The starting design was a 66-residue minibinder of three helices, and it had no reliably predicted position on its target, a TIGR02646 family protein from Eubacteriales. The target sequence may represent a single domain of that protein.

Target sequence: MIYIEKSEEPEFLSEFKRKNPDKTYDSEEFAHYRGILTDVLIKEQKGICAYCCGRIKKENVHNEHIEPRNPGKYVSKRSLDYSNLVASCNTIRTCGRKKENKYDSDKFVSPLEQECEKKFIYYGNGTIVGDEYTINLLNLNDYELREARRAVYQQLQHLDKETIKLVYMNEQDEEYQPYYNVIKWYVNG

Starting binder sequence: SEERSEKIARILRRLLDNPGGLSDFDIERLYEVAQRQIEEQEKAGNKKLVKVFKKLAKRLEELMAQ

All structures described here, and all gains, losses and ties, were computed rather than measured. At each step, mutations were made in the template, meaning the best design so far, and the variant was compared with it. Mutated residues always belong to the binder, and those numbered above 150 to the target.

The first step was R14->L/R29->G, in helices 1 and 2 respectively. With the template's position uncertain, neither arginine had a known partner. For this variant, predicted affinity for the target fell relative to the template, and the binder again found no dependable position. Two positive charges were lost, and glycine tends to destabilize a helix, but neither mutation could be blamed individually.

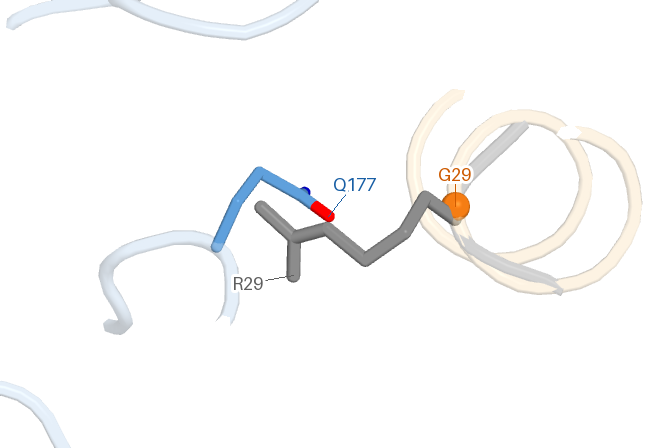
R29->G near target Q177, with the old binder laid onto the new pose, the old side chain in gray, the new residue in orange and the target's in blue. Throughout, dashed lines are the polar contacts of just the one model drawn; some don't hold up in repeat predictions, and the text doesn't count them.

Step 2, L15->F/S23->A, changed a leucine in helix 1 and a serine in the following loop, neither with established contacts. Against the target, the variant was predicted to perform worse than the template. Its placement stayed uncertain, so the bulkier ring and the missing hydroxyl could not be linked to any particular interaction.

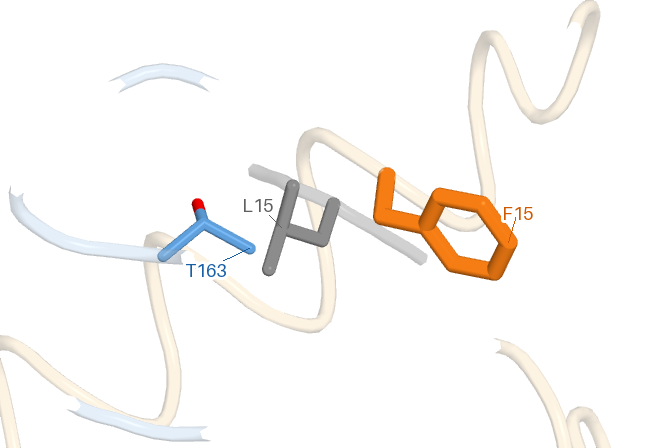
L15->F, shown with target T163.

Step 3 was the single mutation L22->A, at a loop leucine that had no assignable target partner. Shortening it weakened the computed affinity, and no clear binding mode emerged. The leucine may have helped to hold the loop against the binder's helices, though no contacts were available to explain the loss.

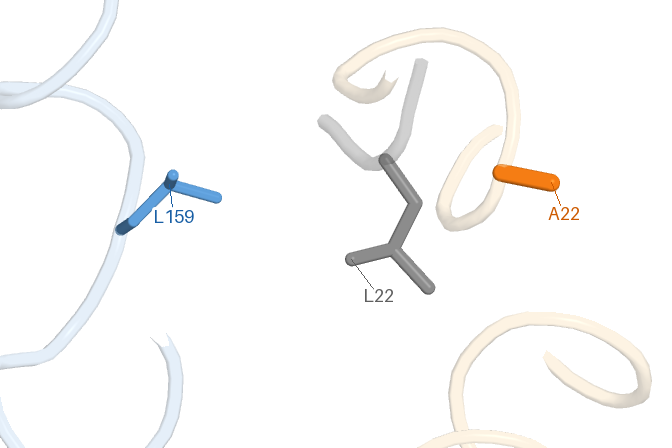
L22->A, shown with target L159.

In step 4, L30->F/V33->A enlarged one hydrophobic side chain and shrank another about a turn away in helix 2. What either had touched was unknown. The pair weakened the modelled complex, which remained poorly defined. Redistributing bulk along this face of the helix had not helped the binder settle.

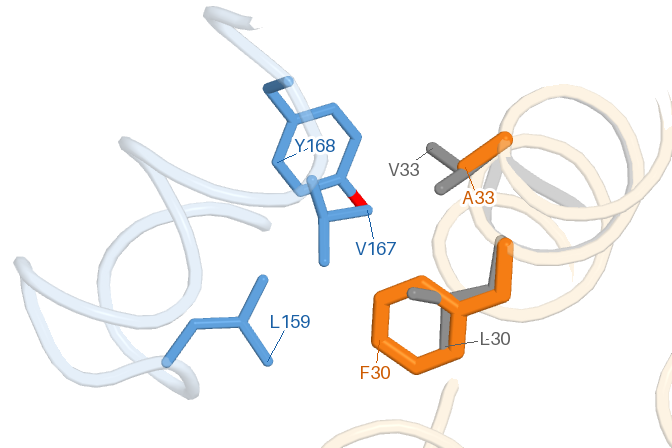
L30->F/V33->A near target L159, V167 and Y168, with the old binder laid onto the new pose.

Step 5, R14->K/L30->E, returned to an arginine in helix 1 and a leucine in helix 2 whose partners were still unknown. Binding was predicted to deteriorate, and the variant could not be placed with confidence. Lysine preserved the positive charge, whereas glutamate put a charge on a hydrophobic site. The latter was chemically the more drastic change, but the two were not tested separately.

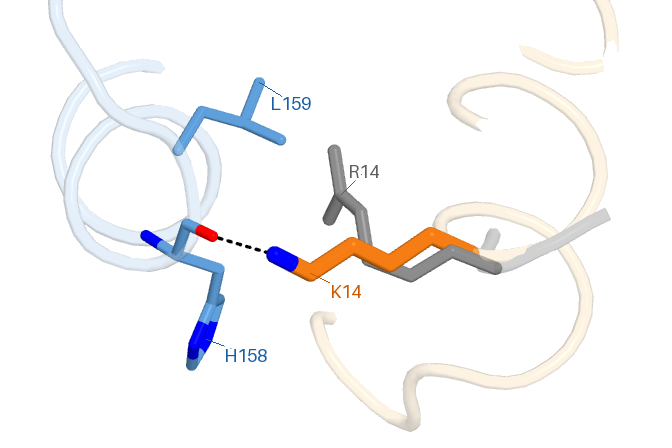
R14->K near target H158 and L159, with the old binder laid onto the new pose.

In step 6, F25->E/R36->K replaced an aromatic ring near the start of helix 2 and an arginine farther along it, both without defined contacts. Predicted affinity dropped below that of the template. The docking remained ambiguous, so any cost of trading the ring for a carboxylate could only be conjectured.

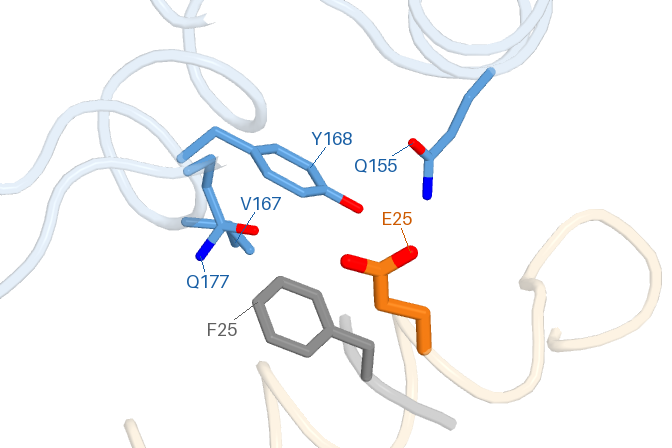
F25->E, shown with target Q155, V167, Y168 and Q177.

Step 7, R14->E/L15->T, reversed a charge in helix 1 and made the neighboring residue smaller and more polar. Neither original side chain had a known role in binding. The variant performed worse than the template in the prediction and likewise lacked a settled position. Threonine is less suited to helices than leucine, which may have contributed, as may the charge reversal.

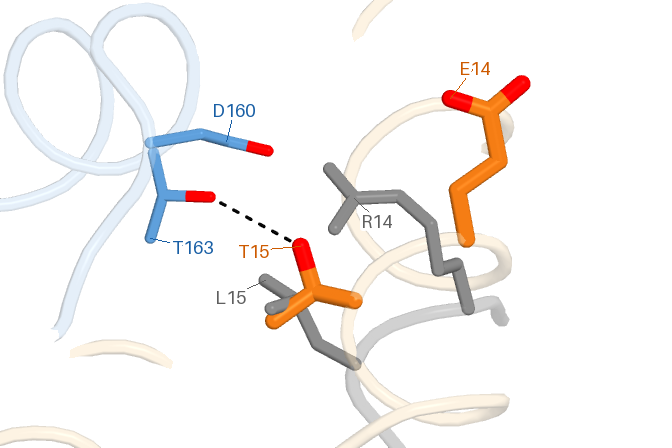
R14->E/L15->T, shown with target D160 and T163.

Step 8, K7->A/L30->W, trimmed a lysine in helix 1 and put a large ring in place of the helix 2 leucine, again with no earlier contacts to go by. These mutations weakened the expected affinity, and no trustworthy interface appeared to show why. The starting design therefore remained the template.

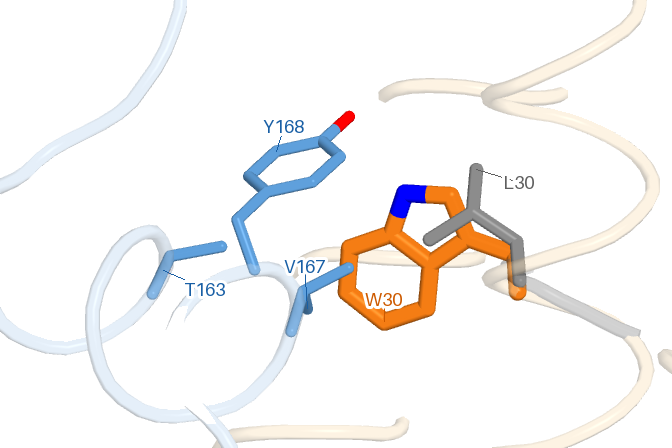
L30->W near target T163, V167 and Y168, with the old binder laid onto the new pose.

Step 9 was D26->Q, at an aspartate early in helix 2 for which no target partner could be identified. Owing to this single mutation, the modelled complex strengthened greatly, and the binder took up a well-defined position. Q26 hydrogen-bonded to the backbone of target Q155 and to Y168, and lay against L159.

The likely explanation was a combination of reach and neutrality. Glutamine is one methylene longer than aspartate, can donate as well as accept hydrogen bonds, and is less costly to bury beside a leucine than a charged carboxylate. This variant became the template, with both helix 1 and helix 2 contacting the target.

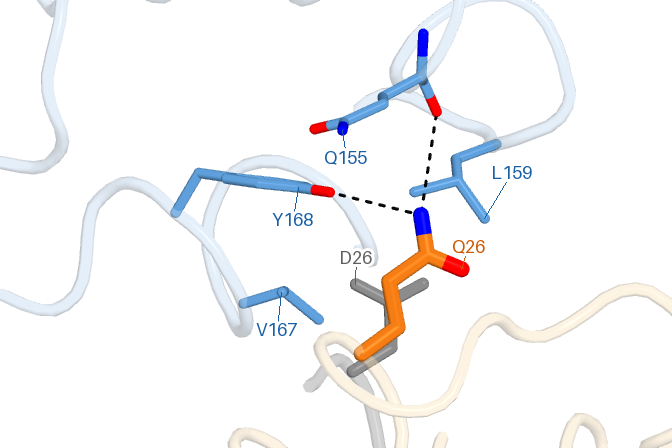
D26->Q, shown with target Q155, L159, V167 and Y168.

Step 10 was L12->M/F25->H. In the template, L12 of helix 1 made no persistent contact with the target, while F25 of helix 2 rested against target Y168. Binding was predicted to worsen, and the template was kept. M12 only grazed target L166, H25 hydrogen-bonded to Q177 instead of packing against Y168, and the binder's Q26 gained contact with V167. These additions apparently did not compensate for the lost aromatic packing, although the methionine could also have been responsible.

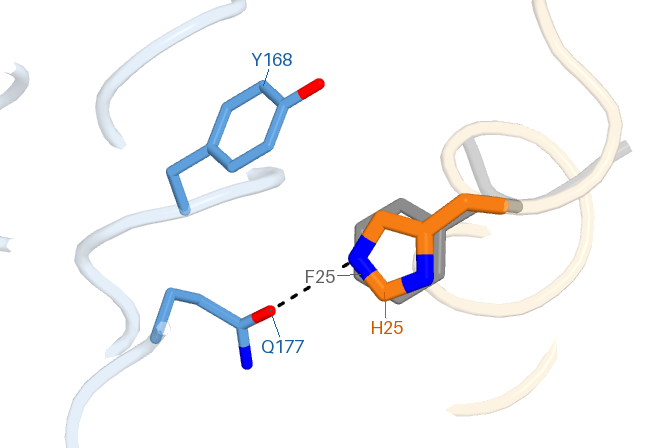
F25->H, shown with target Y168 and Q177.

Step 11, K7->Y/R29->M, replaced a basic residue on each contacting helix. K7 had formed a salt bridge with target E162. R29 had formed one with D173, while also lying against V167 and hydrogen-bonding to its backbone. For this variant, predicted affinity fell sharply relative to the template, and the binder adopted a different pose.

Y7 hydrogen-bonded to target T163 and packed against T163 and L166. M29 lay against V152, Q155 and Y168, and its backbone hydrogen-bonded to Q177. Neither replacement could form a salt bridge, which suggested that the charge pairs had helped to orient the binder. New contacts alone did not make a better design, and the variant was discarded.

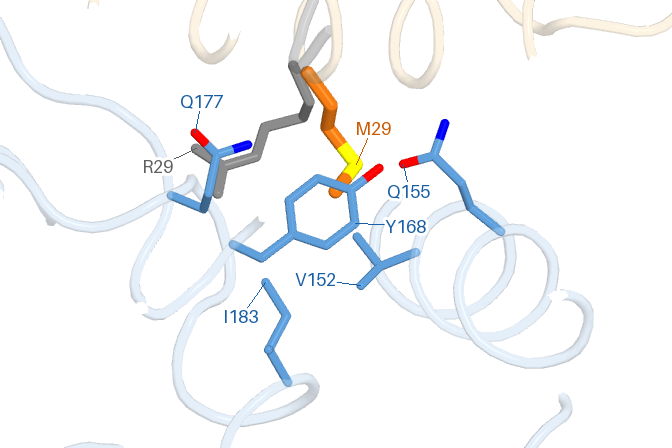
R29->M near target V152, Q155, Y168, Q177 and I183, with the old binder laid onto the new pose.

In step 12, I11->T/L15->N made two hydrophobic residues of helix 1 smaller and polar. I11 had touched target L166, and L15 had touched T163. Against the target, the variant was predicted to perform far better than the template. T11 kept the contact with L166 and also met E162 and T163, while N15 stayed against T163 and added a hydrogen bond to it.

This partly polar surface probably suited side chains able to combine close packing with hydrogen bonding. Polarity at position 15 was no guarantee, since threonine there had been part of a losing pair in step 7, albeit on the earlier template. Neither mutation could be credited alone, and both were carried forward with Q26.

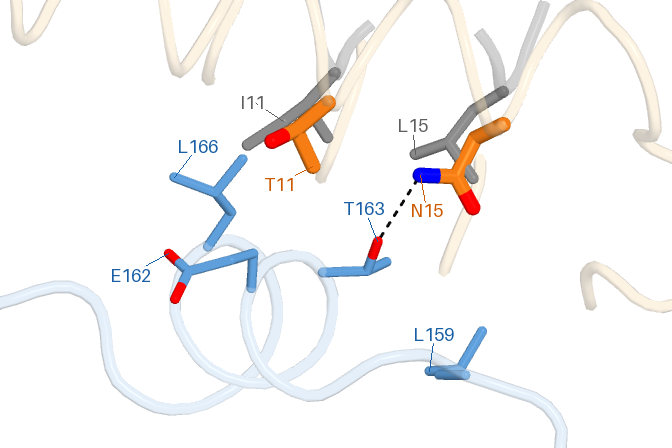
I11->T/L15->N, shown with target L159, E162, T163 and L166.

Step 13 was R13->Q/R36->Q. R13 in helix 1 had no lasting target contact, and R36 in helix 2 hydrogen-bonded to target Q172. The pair improved the computed affinity, though less dramatically than the preceding step. Q13 remained out of contact, while Q36 hydrogen-bonded to target N170 and packed against Q172. A shorter, neutral amide plausibly fitted this amide-bearing loop better, but an indirect effect of Q13 or of the reduced positive charge could not be excluded. Both mutations entered the template.

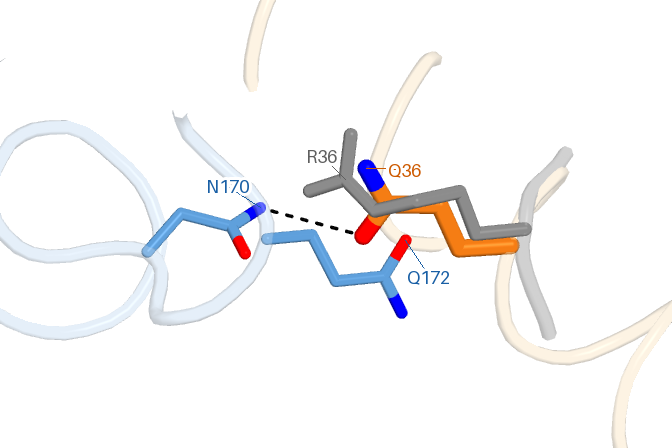
R36->Q, shown with target N170 and Q172.

Step 14, E3->A/V52->I, altered the start of helix 1 and a position in helix 3, neither of which consistently touched the target. The modelled complex stayed about as strong as before. The new side chains also lay outside the interface, which probably explained the tie, and the template was retained.

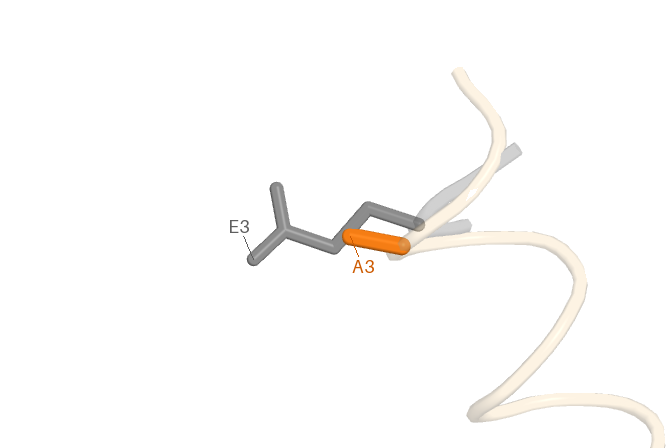
E3->A, with no target residue close enough to be drawn.

In step 15, E6->K reversed the charge of a helix 1 residue with no regular target partner. Binding was predicted to persist essentially unchanged, so the mutation was not adopted. K6 found no steady partner either. Although its neighbor K7 paired with target E162, extra positive charge seemed to offer little unless it was positioned to reach an acidic group.

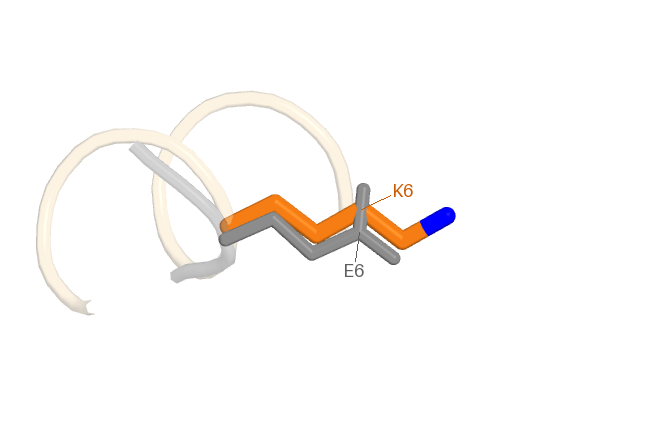
E6->K, with no target residue close enough to be drawn.

Step 16 was R14->F/L30->H. In the template, R14 of helix 1 formed a salt bridge with target D160, and L30 of helix 2 lay against target V167. Predicted affinity fell steeply, and the binder no longer had a reliable position. Phenylalanine could not pair with the aspartate, and histidine was probably a poorer partner for the valine. Every variant altered at position 14 or 30 had lost, consistent with a preference for the original residues, but each had carried a second mutation.

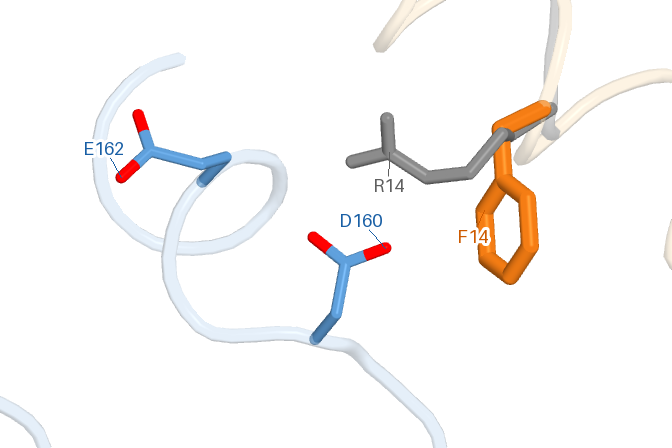
R14->F near target D160 and E162, with the variant laid onto the earlier design's pose.

The best design overall was thus the template from step 13, carrying I11->T/R13->Q/L15->N/D26->Q/R36->Q. It was predicted to bind far better than the starting design, through a confidently modelled interface.

Final binder sequence: SEERSEKIARTLQRNLDNPGGLSDFQIERLYEVAQQQIEEQEKAGNKKLVKVFKKLAKRLEELMAQ

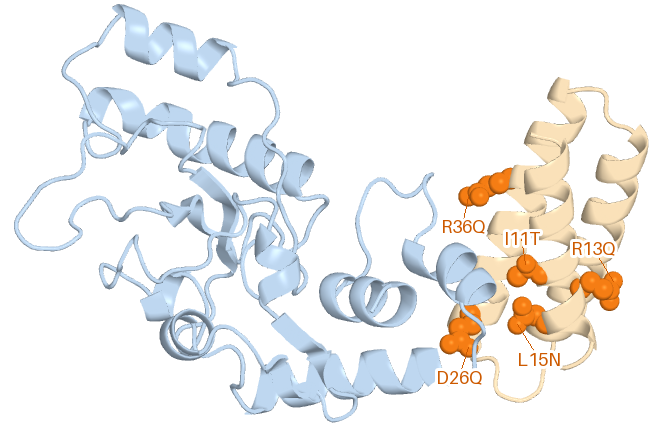
The whole final complex, with the target in pale blue, the binder in pale orange and the side chains that differ from the start as orange spheres.

Taken together, the predictions favored a binder that presented two helices to the target's stretch from Q155 to D173. The clearest preference, supported by a single mutation, was for glutamine over aspartate at binder position 26, reaching the target's Q155 backbone, L159 and Y168. Compact polar residues were favored at binder positions 11 and 15 around target T163, as was glutamine at 36 beside N170 and Q172, although these were adopted in pairs.

The favored interface also kept hydrophobic side chains, with binder I8 and V33 against target L166, L30 against V167, and the F25 ring against Y168. Around them, the basic binder residues K7, R14 and R29 paired with target E162, D160 and D173, respectively. The predictions argued against giving up those charges, putting aromatic or polar residues at position 30, replacing F25 with a polar side chain, or shortening loop residue L22 to alanine, with only the last tested in isolation. The mutations tried at positions 3, 6 and 52, outside the interface, offered no predicted advantage.